Interviewer: The target is thiamine diphosphokinase from Parachlamydia: MSNAALIANGEIVDLAWTSMQLRRFSFLAAVDGGLNHCLNMQLVPDLLIGDLDSVLPEALQTYASVPICKFPVLKDDTDLALAVQILLQKGFESITVFGGTGNRLDHTLSNIYLMSRYPLHVKMQSKFESAFFLKENERLQTFSGQTISLIPFNGSVQQVSTKGLLWDLHQQTLDFSFLSQSNSCIGSSVEITFVQGSLLCCLQNPG

The starting nanobody, numbered sequentially like the target, is: EVQLVESGGGLVQAGGSLRLSCVASGITGGLFAMAWYRQPPGNERDWVATILNSLTNYADSVKGRFTVSRDNAKNTLYLQMNSLEPEDTATYYCWDVLKMIWGQGTLVTVSS

This is the structural model for those sequences.
Amino acid sequence: MSNAALIANGEIVDLAWTSMQLRRFSFLAAVDGGLNHCLNMQLVPDLLIGDLDSVLPEALQTYASVPICKFPVLKDDTDLALAVQILLQKGFESITVFGGTGNRLDHTLSNIYLMSRYPLHVKMQSKFESAFFLKENERLQTFSGQTISLIPFNGSVQQVSTKGLLWDLHQQTLDFSFLSQSNSCIGSSVEITFVQGSLLCCLQNPG
Amino acid sequence: EVQLVESGGGLVQAGGSLRLSCVASGITGGLFAMAWYRQPPGNERDWVATILNSLTNYADSVKGRFTVSRDNAKNTLYLQMNSLEPEDTATYYCWDVLKMIWGQGTLVTVSS
């Protein structure tokens, strides 16, 4: 099975760790200023996507031979969305975004909305956190003491039940006024079910 | 196997027009993301134009003179080149972004 990574212009807190992860993917695309991260990590992406206005001249020169999918500069958050669409159309089933958070809050929020449109395909990854939308019946690999947050998105999430959390939920409606933020896993797996809605999961990874 | 074959190149006087075609064979699902590149004699390939779904974009040097389009029924990508200049002399290549494949190129020579 082929998987793909996107490296975006957001924060990369650990270049060495991120570089190691990115080398495990069968396809890497850099989005806009994500190419600057590739330069800093000494990685060669398979494809450049976006308007490239935030790319440093040194990066453009170093990667001059890398194919580019350029398109009009009208909306910054559409570059990552187009990159996701390209990778899905190429046939990748799983897309992991590195550098999708940090720097600007508005870009981070827009990227989370993008993930919600592709809930079975796109996740955000950094050294310390994984973020993704859950399917309605999910089993996650965890470890004892791992922090997990369940956050309803675009409305309420109905009949949320968990098994394996310190504060398990029992057919609970989650909405803006009632979240399961900073819960704790008590073992090696957590089962999560719900009936309807968009449920964002954030898992914290040990440093 | 997907193959891209360009055609329509040739010798043209400055100020003239040419229309290049890139026919894709072995493609299912149409031409979602395609680009034109050109390689001037003795130089690297330069990006010319991109079409991504309904979005188009052009290099500054050709904007207003070149138009990219496609006909999905014929699996064909086009490049309409107007007001040609000697600096447009190059081998023109089509590129399929999804399949990461190039055509063999078609030579355009613009004489003064």

Designer: Every structure and outcome here comes from computational prediction, with nothing measured in a lab.

Interviewer: If the binder carried L52->M + V97->W, would its binding get stronger?

Designer: No, it is predicted to weaken. In the starting binder, L52 in CDR2 rests against target F71 and L82, and V97 in CDR3 against target C69 and I86. Tryptophan may be too bulky for valine's place, but the variant has no reliable pose, and either replacement could be responsible.

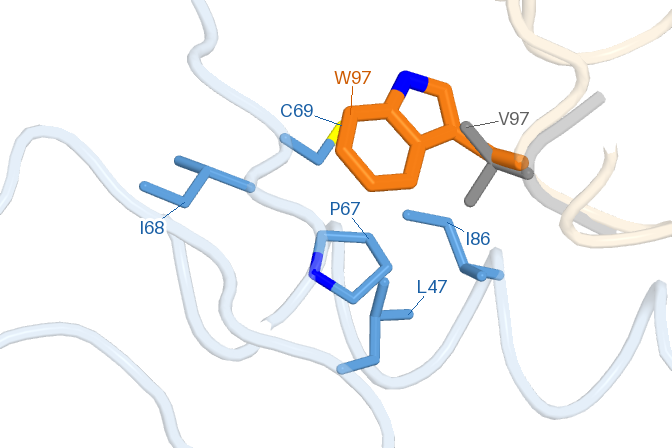
Binder V97->W near target L47, P67, I68, C69 and I86, with the old side chain gray, the new one orange and target residues blue. Here and below, any dashes link polar atoms that lie close in one sampled model; the text follows the consensus of the predictions, so the two can differ.

Interviewer: Is the N57->D + V97->Y variant likely to gain or lose affinity?

Designer: It is expected to lose a great deal. Aspartate brings a charge to binder position 57 in CDR2, which lies against target P72, while tyrosine puts another large ring at 97. Either could disturb these largely nonpolar patches, though the new contacts are uncertain.

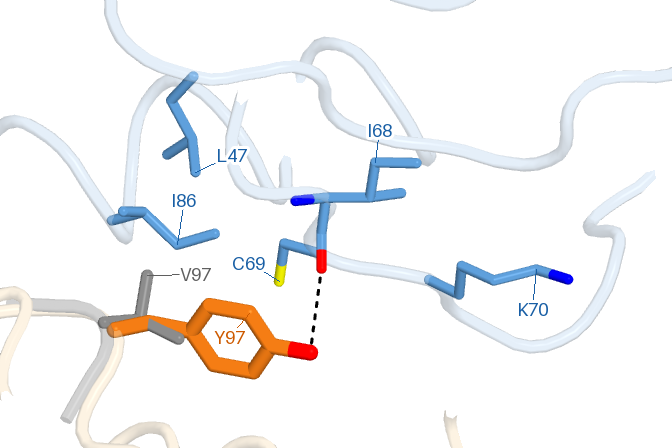
Binder V97->Y with target L47, I68, C69, K70 and I86.

Interviewer: Is the T56->S + V97->L variant a weaker or stronger partner?

Designer: Much weaker, the prediction suggests, with no dependable pose. Binder T56 has no steady target contact to lose, so suspicion falls on position 97. Even leucine may reach too far for the space beside target C69 and I86.

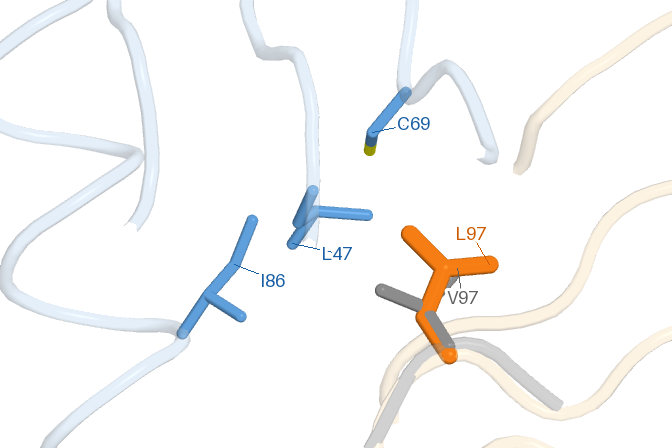
Binder V97->L with target L47, C69 and I86.

Interviewer: Would the N57->M + L98->I variant bind less well than the starting design?

Designer: No, it is predicted to bind better, and becomes the current lead. Binder M57 reaches target F71 and L74 as well as P72, plausibly because a longer, nonpolar side chain suits that loop. In CDR3, I98 keeps leucine's contacts with target I86, Q89 and K90, including the backbone hydrogen bond to K90. The added contacts point to methionine, but neither replacement is isolated.

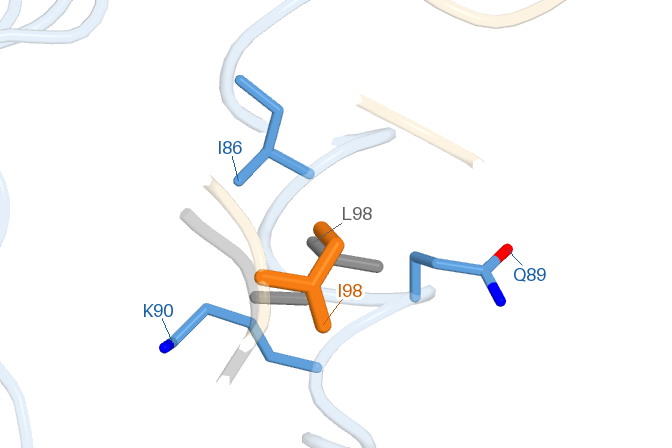
Binder L98->I with target I86, Q89 and K90.

Interviewer: Is the binder worse than the current lead after L55->I + W95->Y?

Designer: Yes, its computed binding is far worse. Binder L55 only grazes target L74, D77 and L82, whereas W95 in CDR3 lies across target L47, P67, I68 and C69. Tyrosine's smaller ring may cover that patch poorly, although there is no trustworthy pose to show it.

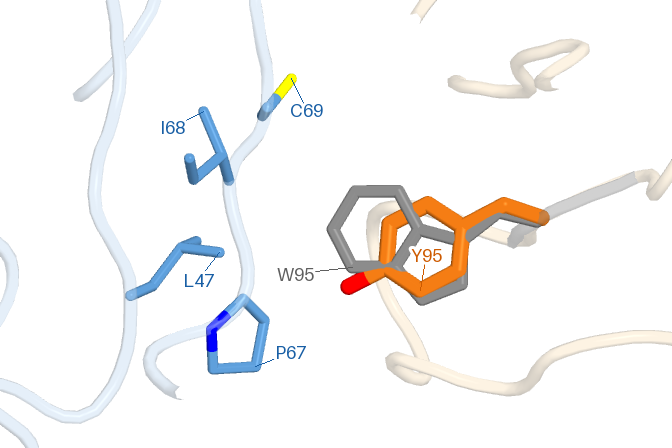
Binder W95->Y, laid onto the earlier design's pose, with target L47, P67, I68 and C69.

Interviewer: For binding, is V97->Y + I98->S an upgrade or a downgrade?

Designer: A large predicted downgrade, with the binder's placement unresolved. In the current lead, both positions touch the target helix at I86. Tyrosine may crowd that spot, while small, polar serine gives up much of isoleucine's nonpolar surface.

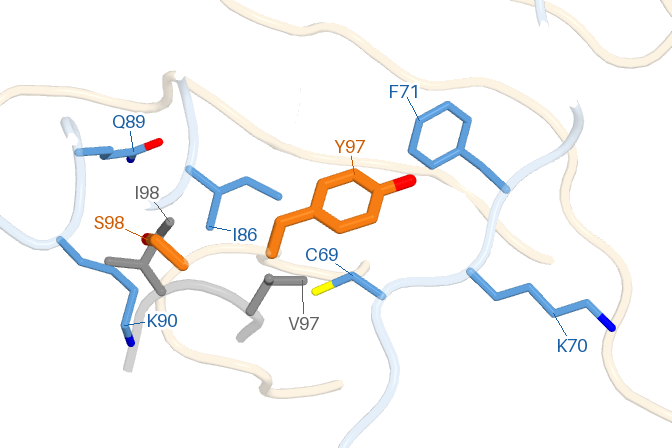
Binder V97->Y + I98->S with target C69, K70, F71, I86, Q89 and K90.

Interviewer: If the binder carried L52->P + I98->V, would binding strengthen?

Designer: No, it is expected to weaken sharply. Binder L52 and I98 both meet target I86 in the current lead. Proline could distort CDR2 by restricting its backbone, and valine shortens the side chain at 98, but no clear pose emerges to separate these explanations.

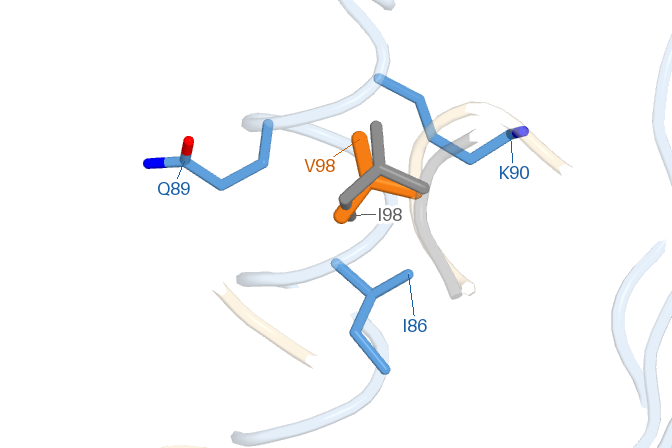
Binder I98->V with target I86, Q89 and K90.

Interviewer: Is M57->F likely to gain or lose affinity?

Designer: It is predicted to gain a lot, and this variant becomes the current lead. Binder F57 meets the same target residues as methionine, F71, P72 and L74, while binder F32 gains a contact with target Q85. This lone replacement earns the credit, perhaps because a flat, rigid ring fits against proline and phenylalanine better than a flexible chain does.

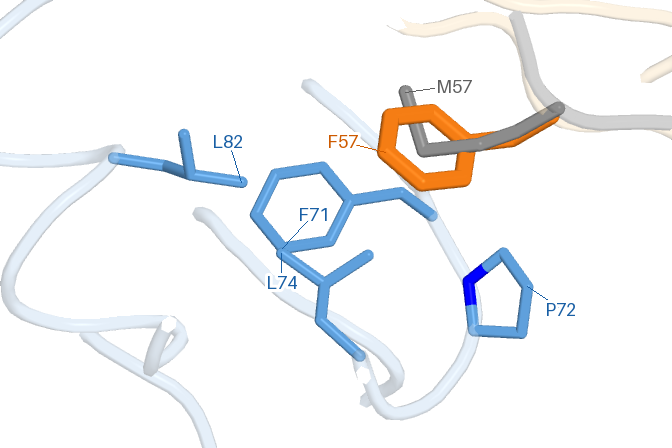
Binder M57->F with target F71, P72, L74 and L82.

Interviewer: Does S54->G + F57->M make a weaker or stronger partner?

Designer: A far weaker one, as modelled. Binder position 54 has no steady target contact either way. M57 keeps target F71 and P72 but trades L74 for L82. Since this undoes the previous replacement, losing the ring is the likely cause, though glycine might also loosen CDR2.

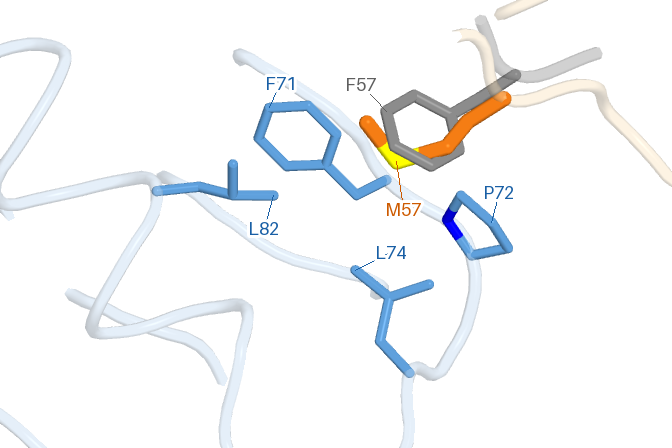
Binder F57->M with target F71, P72, L74 and L82.

Interviewer: Would G29->S bind less well than the current lead?

Designer: No, predicted binding is about the same, so the lead stands. Binder G29 in CDR1 makes no lasting contact, and serine merely brushes target Q89, apparently too lightly to matter.

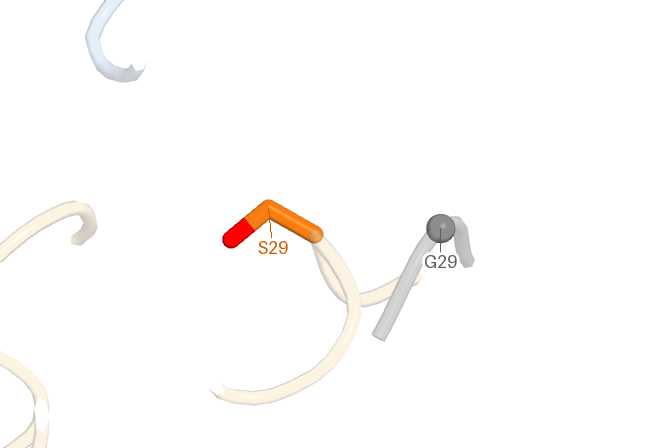
Binder G29->S, with no target residue close enough to draw.

Interviewer: Is the binder worse after N53->D + W95->Y?

Designer: Yes, far worse in the prediction, and it cannot be placed reliably. Binder N53 only skims target Q85, while W95 covers the patch around target P67. Both variants containing Y95 fare badly, which suggests a preference for tryptophan's broad ring, but each carries a second replacement, here a new charge.

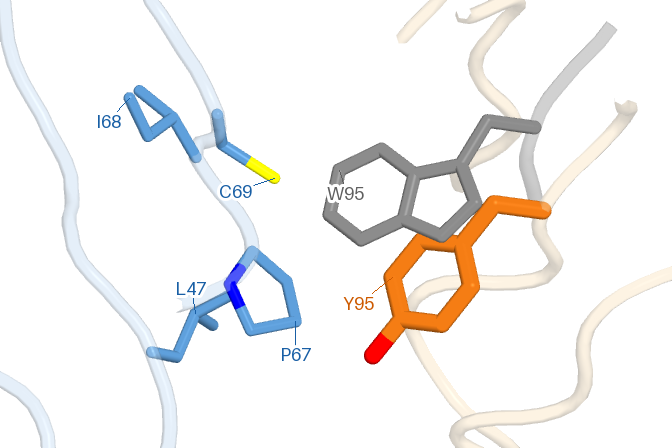
Binder W95->Y with target L47, P67, I68 and C69.

Interviewer: Is W95->D an upgrade or a downgrade?

Designer: A downgrade in computed binding. Tryptophan's packing against target L47, P67, I68 and C69 dwindles to a faint touch on I68, and binder V97 trades target I86 for L47. A short, charged side chain seems a poor cover for this nonpolar patch. The contacts don't explain why the loss is milder than in the Y95 variants.

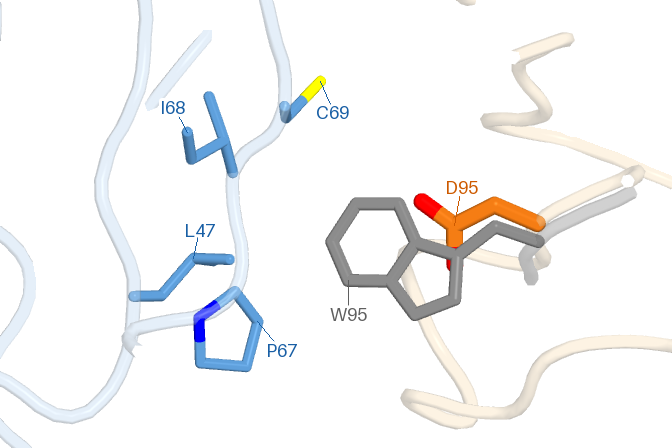
Binder W95->D with target L47, P67, I68 and C69.

Interviewer: With G29->S + L52->I, would binding get stronger?

Designer: Yes, it is predicted to strengthen, and both replacements enter the current lead. Binder L52 sits against target L82 and I86, whereas I52 meets F71 and L82. Binder S29 again just brushes target Q89. Since that serine alone changes little, isoleucine probably supplies the gain, its branching perhaps fitting better beside target F71.

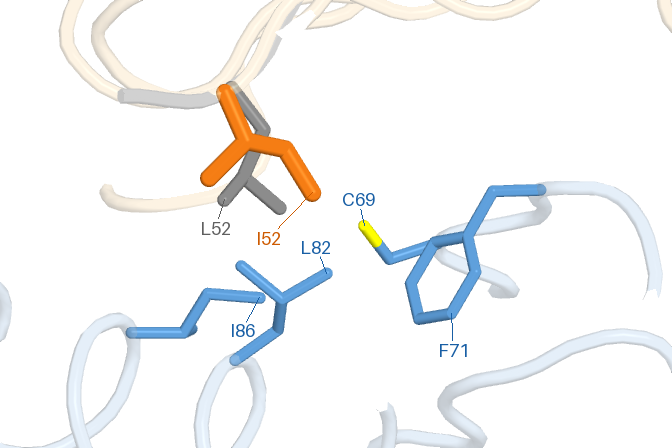
Binder L52->I with target C69, F71, L82 and I86.

Interviewer: Is I98->V likely to gain or lose affinity?

Designer: Likely neither; modelled affinity holds, and the lead keeps isoleucine. Binder V98 loses target I86 but retains Q89, K90 and the backbone hydrogen bond. Binder F32 picks up target I86, possibly compensating. This tolerance makes proline the likelier culprit in the earlier L52->P + I98->V variant.

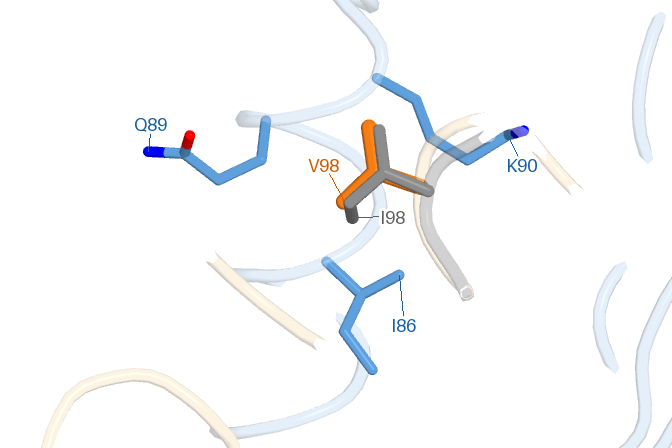
Binder I98->V with target I86, Q89 and K90.

Interviewer: Is the S29->T variant a weaker or stronger partner?

Designer: Apparently neither, by the prediction, so serine stays. Threonine loses the glancing contact with target Q89, again suggesting that binder position 29 contributes little.

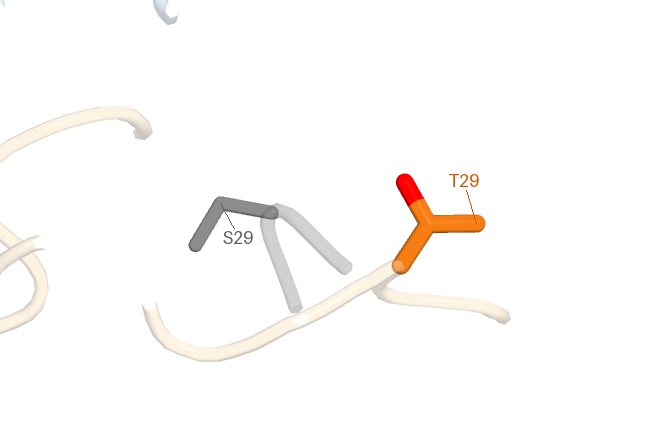
Binder S29->T, with the old binder laid onto the new pose and no target residue close enough to draw.

Interviewer: Would T50->Q + M100->H bind less well than the current lead?

Designer: Yes, it is expected to bind far less well. Binder T50 in CDR2 hydrogen-bonds to the backbone of target K70, and M100 in CDR3 nestles against target F27 and P67. Longer glutamine may miss that bond, and histidine may be too polar for methionine's place. Without a credible pose, the cause stays open.

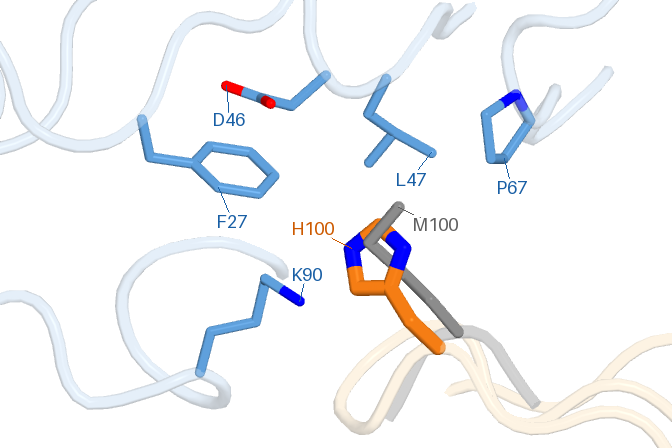
Binder M100->H with target F27, D46, L47, P67 and K90.

Interviewer: Which design comes out best overall?

Designer: The one carrying G29->S + L52->I + N57->F + L98->I, which has a confidently modelled interface and is predicted to bind far better than the start: EVQLVESGGGLVQAGGSLRLSCVASGITSGLFAMAWYRQPPGNERDWVATIINSLTFYADSVKGRFTVSRDNAKNTLYLQMNSLEPEDTATYYCWDVIKMIWGQGTLVTVSS

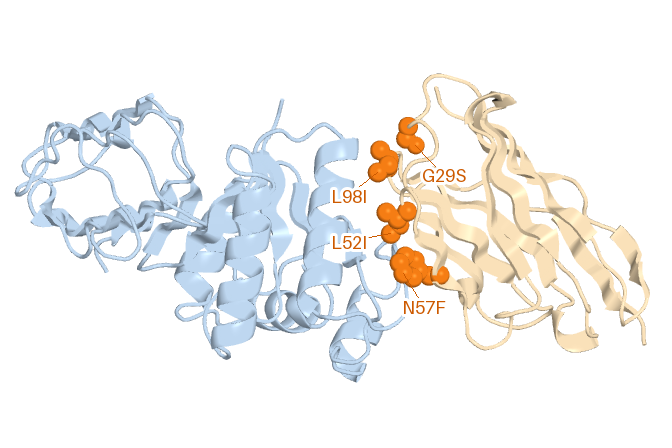
The whole final complex, with the target pale blue, the binder pale orange and side chains that differ from the start as orange spheres.

Interviewer: What does this target want from a binder?

Designer: The predictions favor closely fitted nonpolar side chains along target P67 to L74 and the neighboring helix. The clearest preference is phenylalanine at binder position 57, against target F71, P72, L74 and L82. They also favor broad tryptophan at 95, probably isoleucine at 52 and compact valine at 97, and a branched nonpolar residue at 98, where isoleucine and valine do about equally well.

Around these, the best design keeps hydrogen bonds from binder Y37 to the backbone of target I68, and from binder W47 and T50 to that of target K70. Binder F32 rests on target Q85 and Q89, and binder M100 on target F27 and P67.

The predictions argue against aspartate at binder position 95. On the less certain evidence of paired replacements, they also discourage tyrosine there, larger side chains at 97, proline at 52, serine at 98, aspartate at 57, and glutamine at 50 together with histidine at 100.